# A nanobody interface on Psychromonas protein-disulfide isomerase

This site on protein-disulfide isomerase from Psychromonas poses a mixed chemical problem. Hydrophobic side chains on a helix and a nearby strand lie among acidic residues and polar backbone groups, so a binder must cover nonpolar surface without leaving buried polar atoms unpaired.

Target sequence, possibly one domain of the protein: MSSELYFIYDSHCPWSYAATPLVVALTEAFPEMELHAWHCANYDGGNSVGFNTIKAVERESDVTFSQEYVRFADSPKNSIISANLLTWVATKQSDKFLPVLEALQHEHFVNGNSLGKKIDFNELAEDLKLSIPNKVFKEELSKDAMFVQSEISDLQAFMGTAAFPALLLVHNDNAVLLNHAQYIGAPESIVADVQKQLQD

Starting nanobody sequence: QVQLQESGGGLVQPGGSLRLSCAASGTIVSENIMGWYRQAPGKERELVASISSSGIILYAESVEGRFTISRDNVKNTLYLQMNSLKPEDTAMYYCRDNDLGSWGQGTQVTVSS

The predicted pose of the binder on its target:
Amino acid sequence: MSSELYFIYDSHCPWSYAATPLVVALTEAFPEMELHAWHCANYDGGNSVGFNTIKAVERESDVTFSQEYVRFADSPKNSIISANLLTWVATKQSDKFLPVLEALQHEHFVNGNSLGKKIDFNELAEDLKLSIPNKVFKEELSKDAMFVQSEISDLQAFMGTAAFPALLLVHNDNAVLLNHAQYIGAPESIVADVQKQLQD
Amino acid sequence: QVQLQESGGGLVQPGGSLRLSCAASGTIVSENIMGWYRQAPGKERELVASISSSGIILYAESVEGRFTISRDNVKNTLYLQMNSLKPEDTAMYYCRDNDLGSWGQGTQVTVSS
Repeated sequence: MSSELYFIYDSHCPWSYAATPLVVALTEAFPEMELHAWHCANYDGGNSVGFNTIKAVERESDVTFSQEYVRFADSPKNSIISANLLTWVATKQSDKFLPVLEALQHEHFVNGNSLGKKIDFNELAEDLKLSIPNKVFKEELSKDAMFVQSEISDLQAFMGTAAFPALLLVHNDNAVLLNHAQYIGAPESIVADVQKQLQD
Repeated sequence: QVQLQESGGGLVQPGGSLRLSCAASGTIVSENIMGWYRQAPGKERELVASISSSGIILYAESVEGRFTISRDNVKNTLYLQMNSLKPEDTAMYYCRDNDLGSWGQGTQVTVSS
């Protein structure tokens, strides 16, 4: 069986946060499916999320936002260090990837941690027992995270869209772009539909 | 210079079939991500089908099971076989080299009774 799931996301993106339970459900239901989770580093300190986006995600999903996070919805976000960290985890400790992603999203959206500077990661790194290399904490994308950007660009060309989050299922040389918005809040339904796709 | 020339469009009744061809020069169809797009009047251009250099294929949901993308590497030509055509498939169809961002001139497909 040759099945792969590609997940293009940003850990500071509320829609990516709402989509993460779908990825968790799919990897739990299909443990032999290979996950390629690629952080697109959309937030570099020059752009924000906005209150309307948060309201839309709350309406359409079961995820939680704290008031500490929401009051800064219009503040510029910086996901560069998170992109470096999650790329490093995905490459070097891949079995920990989803737990680390979920922990980062919880820190950001529920605990109100900006996760924009090195100091913001100290407590999280201790709690997750991660020995994070210094290259993660630079103000620029790491070499591995930059390589991931080139992989994202190629996949976006293939998919015909640069929208994120994105979920692409590849099975036996056929690809399906999963409409994650249809499944947000109903992760059991995406598992059922993917099961049918894996049957041909 | 990359040149992509589409052909095979026309007028067809609902339920009919057409085969579109895209003859390429200045690029190698088998080495690049290639795609068919369409644009109906008043709508945005949309991806219909994509094929990677390794042969992985993606279809838009609206055409899955009815359309087939393929290529002939000797003739350096991309194809779109279109079966069970519906009025909603009426559009200008374009071939694209997604790696180079090059577009063909388009070929019109009209499905009407």

All structures and binding effects described here are computed predictions, with none measured. Numbering is sequential along each chain, without an antibody scheme; every residue cited from 154 upward is the target's, and the rest are the binder's. Each variant is compared with its parent, the best design so far.

## CDR2 against the target helix and strand

In the starting nanobody, the swap L58V lowers predicted affinity. Binder Leu58 rests against target Phe158, Met159, Ala175 and Val176, whereas valine keeps Phe158 and Ala175 and trades the others for Leu168. The binder shifts, gaining some hydrogen bonds but losing its hold on target Asp173, so the shorter side chain may be only part of the cause.

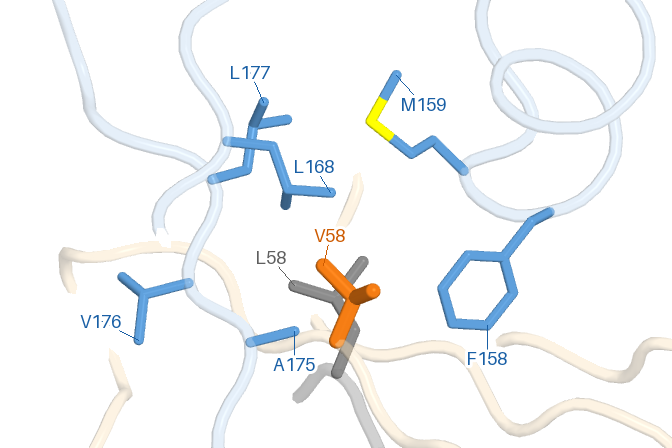
L58V, with the old side chain in gray, the new one in orange, and target residues including Phe158, Met159 and Ala175 in blue. Dashes in these pictures mark polar contacts in a single prediction; the text goes by what most predictions agree on, which may be fewer bonds.

With S50L, I56K, L58W and N98L together, computed binding goes down sharply. No reliable pose emerges. Leucine cannot make the side-chain hydrogen bonds that Ser50 and Asn98 offer the target backbone at Phe158 and Ala157, which is one possible cause among several.

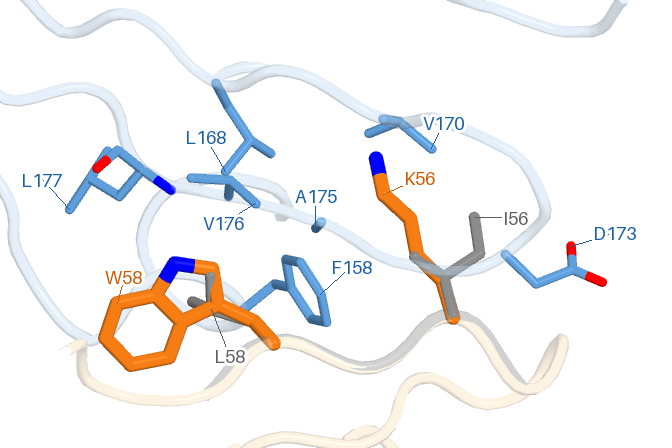
L58W and I56K laid onto the parent's pose, near target Phe158, Asp173 and Ala175.

A variant carrying S50R, I51R, I57L and L58F is expected to be a far weaker binder. Its placement is uncertain, but two long, charged arginines may be hard to accommodate beside the ring of target Phe158.

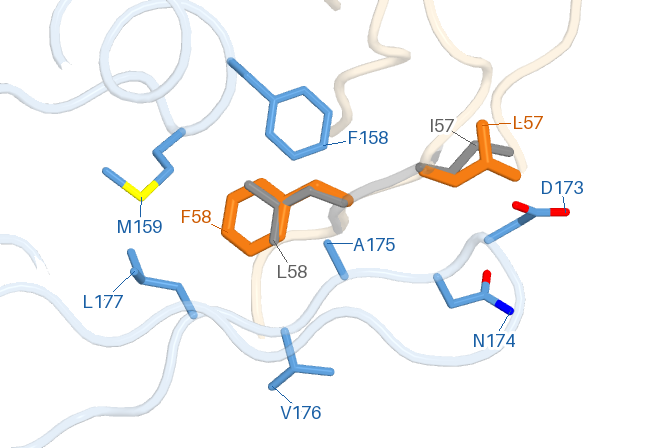
L58F and I57L laid onto the parent's pose, with target Phe158, Met159 and Asp173 through Leu177.

S50E alone makes the modelled interaction much weaker. The parent's Ser50 touches target Phe158 and hydrogen-bonds to its backbone, while the variant finds no dependable pose. Glutamate is larger, charged and normally unable to donate a side-chain hydrogen bond, so it probably fits this spot poorly.

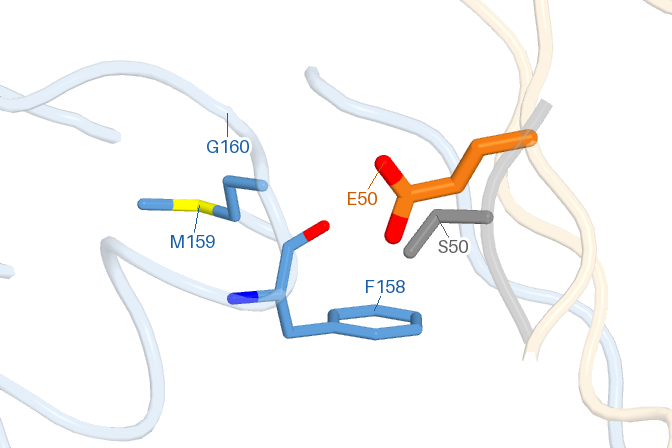
S50E beside target Phe158, Met159 and Gly160.

When S52L is paired with I57T, predicted affinity falls. Leu52 touches target Phe158 as serine did. Thr57 keeps the backbone bond to Ala175, loses the one to Asp173 and hydrogen-bonds to Asn174. In the shifted pose, binder Tyr59 pairs with the target strand, but Ser50 and Ile56 lose packing, which may outweigh that gain.

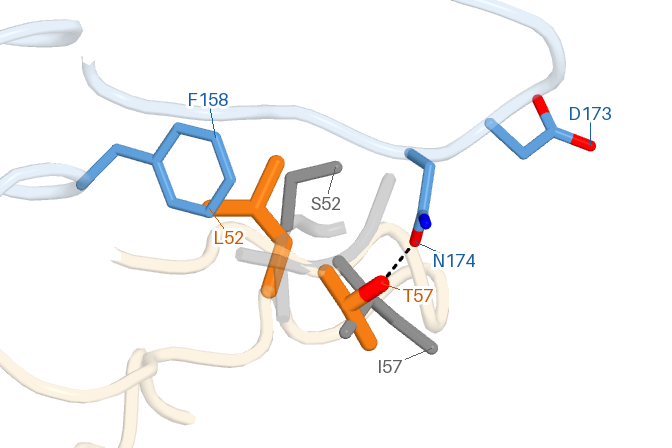
I57T and S52L with target Phe158, Asp173 and Asn174.

Combining S50G, I51R, S52R and L58W sends computed binding far down. The complex cannot be modelled with confidence. Removing the Ser50 hydroxyl and crowding target Phe158 with larger side chains are both plausible causes.

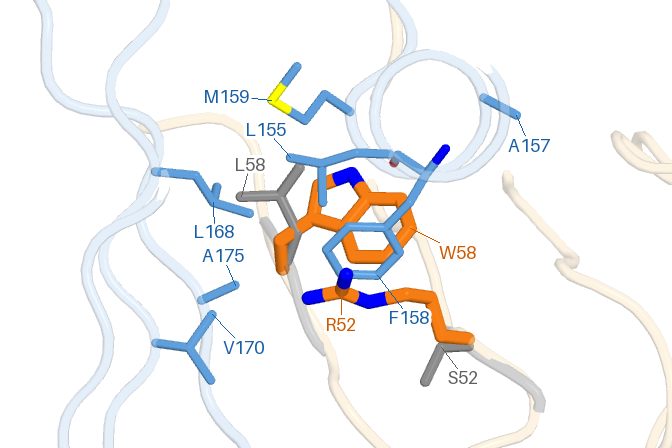
L58W and S52R laid onto the parent's pose, near target Ala157, Phe158 and Met159.

For G55P, I56V, I57P and L58W, the modelled interaction gets much weaker, and no pose is trustworthy. The parent's Ile57 pairs its backbone with target Asp173 and Ala175. Proline lacks an amide hydrogen and could disrupt that pairing, though its effect is not isolated.

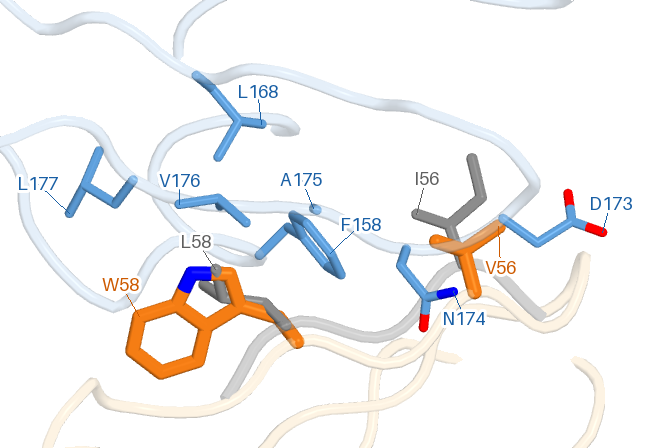
L58W and I56V laid onto the parent's pose, with target Phe158 and Asp173 through Leu177.

## The side chains around target Phe158

I51M leaves predicted affinity about the same, and the starting design remains the parent. Isoleucine and methionine both only graze target Phe158, which may explain why the exchange matters so little.

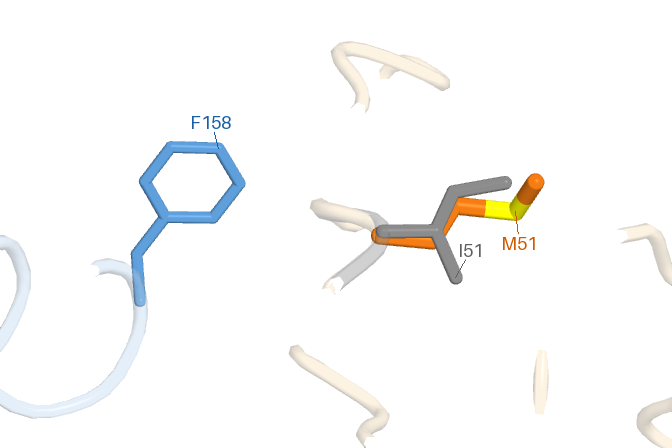
I51M beside target Phe158.

After S50P, computed binding goes down steeply. Proline still lies against target Phe158 but makes no hydrogen bond to its backbone, and binder Asn98 loses its packing against Ala157. Together with S50E, this suggests that position 50 needs a small hydrogen-bonding side chain.

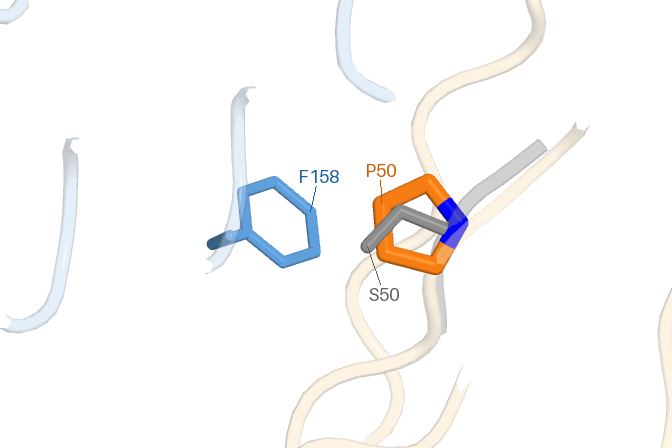
S50P beside target Phe158.

With S52A and L58I, predicted affinity rises, and this variant becomes the parent. Ala52 keeps the contact with target Phe158, while Ile58 meets Phe158, Leu168 and Ala175, giving up Met159 and Val176. The binder shifts and releases Asp173 and Val170. Its Tyr59 now pairs with the backbone of Ala175 and Leu177, and Tyr37 hydrogen-bonds to the backbone of Met159.

Compact nonpolar side chains may fit better around the Phe158 ring, but neither swap can be credited alone. L58V produces similar contacts with the opposite outcome, so the contacts do not fully explain the gain.

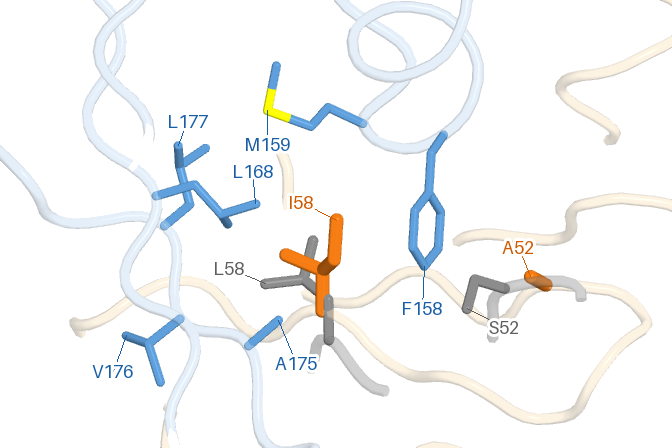
L58I and S52A with target residues including Phe158, Leu168 and Ala175.

Adding S50T, I51F, I57L and I58W to this parent makes the modelled interaction far weaker. No convincing pose remains. Every variant with Trp58 fares this way, which suggests too much bulk between target Phe158 and the strand, although each also carries other swaps.

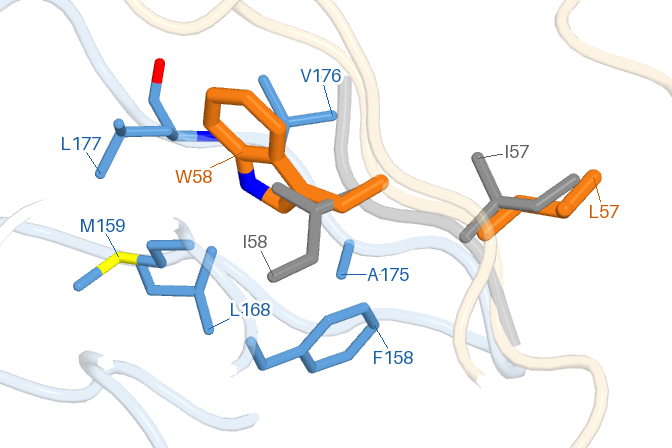
I58W and I57L laid onto the parent's pose, near target Phe158, Leu168 and Ala175.

## CDR2 and its neighbours in CDR1 and CDR3

The combination of I33L, I57V, Y59H and R96L is expected to give a much weaker binder. Leu33 adds target Ala157 to its Phe158 contact, Val57 gains a backbone bond to Ala175, and His59 preserves the strand pairing. However, Leu96 loses arginine's light touch on Gly160, and binder Tyr37 and Asn98 lose their hydrogen bonds to the target helix. Those polar losses may dominate.

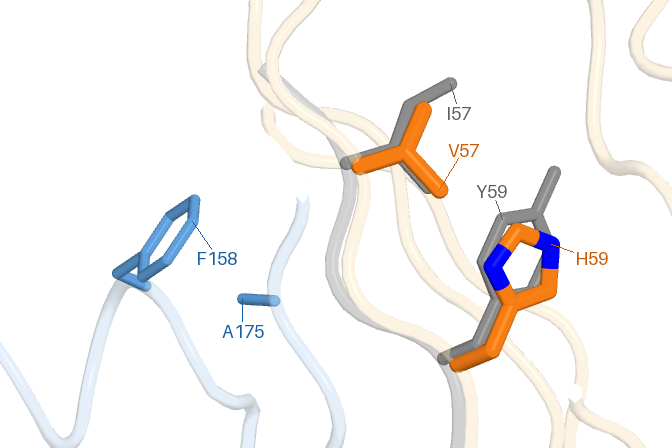
Y59H and I57V with target Phe158 and Ala175.

With I51V, computed binding is essentially unchanged, and the swap is not kept. Valine, like isoleucine, makes only marginal contact with target Phe158, consistent with a minor interface role for this position.

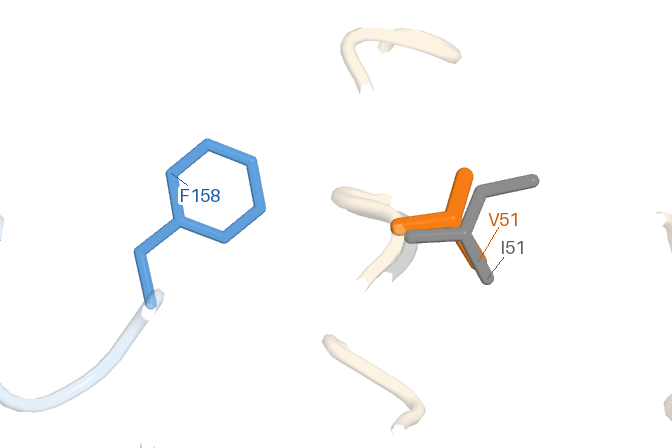
I51V beside target Phe158.

I57Y causes a large fall in predicted affinity. Where Ile57 only brushes the target, tyrosine lies against Asp173 and Asn174 and forms backbone bonds with Asp173 and Ala175. Meanwhile, binder Asn98 loses its hydrogen bond to the Phe158 backbone. The added contacts may come at the expense of the fit on the helix.

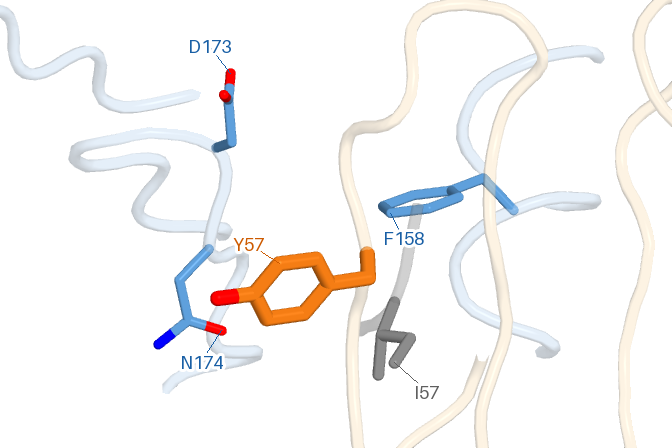
I57Y with target Phe158, Asp173 and Asn174.

The swap R96P weakens the modelled interaction greatly and leaves the pose unresolved. Arg96 has only a faint contact with target Gly160, too little to explain the result. Proline may instead distort the base of CDR3, close to Asn98.

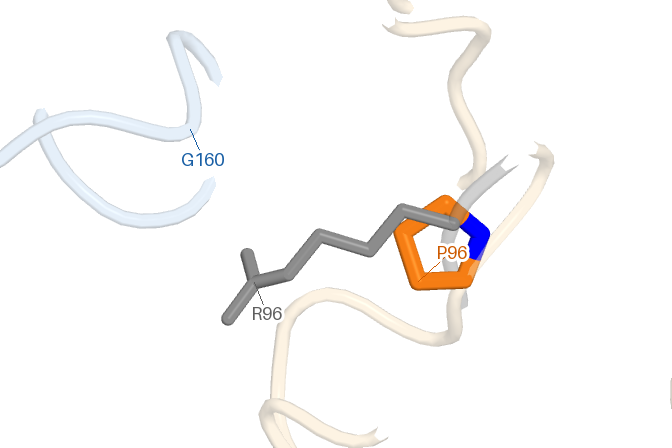
R96P near target Gly160.

With N98S, computed binding goes down by a wide margin. The parent's Asn98 hydrogen-bonds to the backbone of target Ala157 and Phe158, whereas serine scarcely reaches Ala157. Binder Tyr37 also loses its bond to Met159, although Leu47 gains packing there. Serine is probably too short to replace the amide.

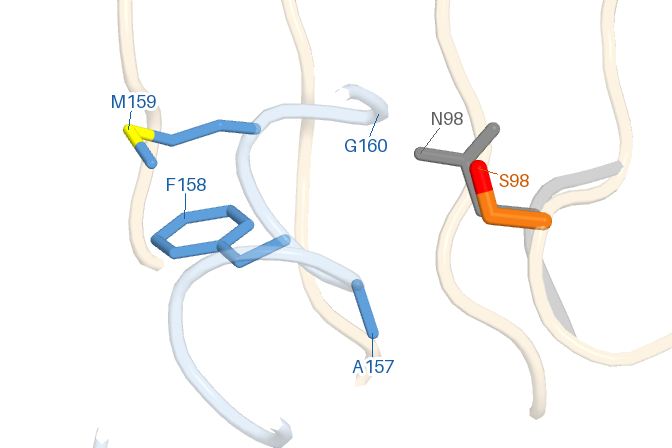
N98S with target Ala157, Phe158, Met159 and Gly160.

## The CDR2 loop around position 56

I56F makes the modelled interaction stronger and is carried forward. Ile56 rests on target Phe158, whereas Phe56 rests on Ala175, with no contact changes elsewhere. The broader ring may cover the strand's nonpolar surface more effectively.

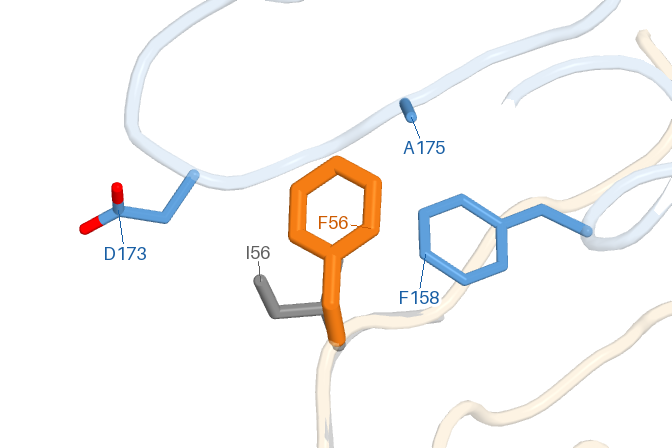
I56F with target Phe158, Asp173 and Ala175.

When I28T, I51Y, G55R and F56P are made together, predicted affinity rises, and all four are kept. Gly55 has no steady target contact, but Arg55 forms a salt bridge with Asp154 and lies against Phe158. Pro56 trades phenylalanine's packing for glancing contacts, and binder Ile57 regains a backbone bond to Ala175. Tyr51 only skims Phe158, and position 28 makes no lasting contact before or after. The salt bridge is a plausible source of the gain, but no variant isolates it.

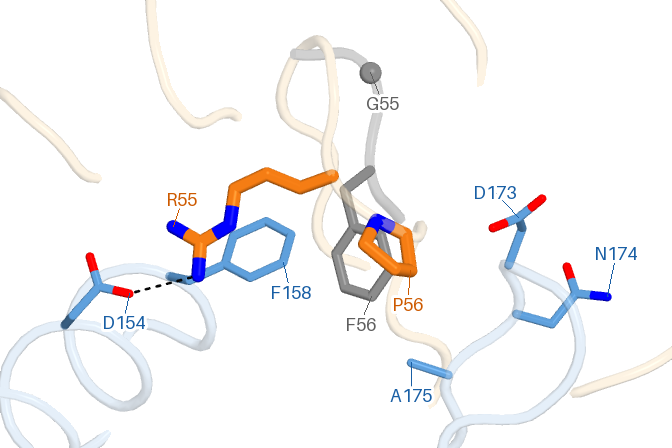
F56P and G55R with target Asp154, Phe158 and Asp173 through Ala175.

## The whole interface

The best design overall has this sequence: QVQLQESGGGLVQPGGSLRLSCAASGTTVSENIMGWYRQAPGKERELVASYASSRPIIYAESVEGRFTISRDNVKNTLYLQMNSLKPEDTAMYYCRDNDLGSWGQGTQVTVSS

It differs from the start by I28T, I51Y, S52A, G55R, I56P and L58I and is expected to be a far stronger binder, with a confidently modelled interface. The framework also takes part. Binder Leu47 touches target Met159, Glu64 touches Val176, and Glu61 hydrogen-bonds to Leu177, Asn179 and Tyr183, though it sits near the like-charged Asp193.

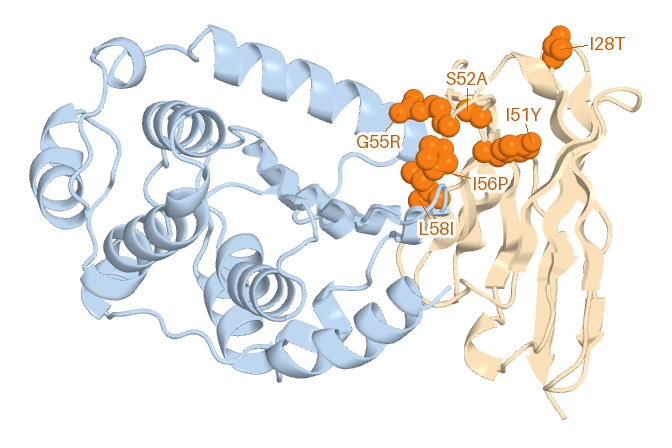
The final complex, with the target in pale blue, the binder in pale orange and the side chains that differ from the start as orange spheres.

## What this target wants from a binder

The predictions favor surrounding target Phe158 with compact side chains, here Ile33, Ser50, Ala52 and Ile58. They also favor hydrogen bonds to the backbone at the end of the target helix, made by a small hydroxyl at binder position 50, an amide at 98 and tyrosine at 37. Single swaps support Ser50 and Asn98 most directly.

Along the target strand, the favored design pairs its backbone through positions 57, 59 and 61. Position 56 accepts an aromatic ring, or proline in the final combination, and a long cationic side chain at 55 can reach target Asp154. Position 51 tolerates modest hydrophobic exchanges.

The predictions disfavor glutamate or proline at 50, tyrosine at 57, proline at 96 and serine at 98. At 58 they disfavor valine and, less certainly, aromatic bulk. Added contacts appear to be a poor trade when they cost hydrogen bonds to the target helix.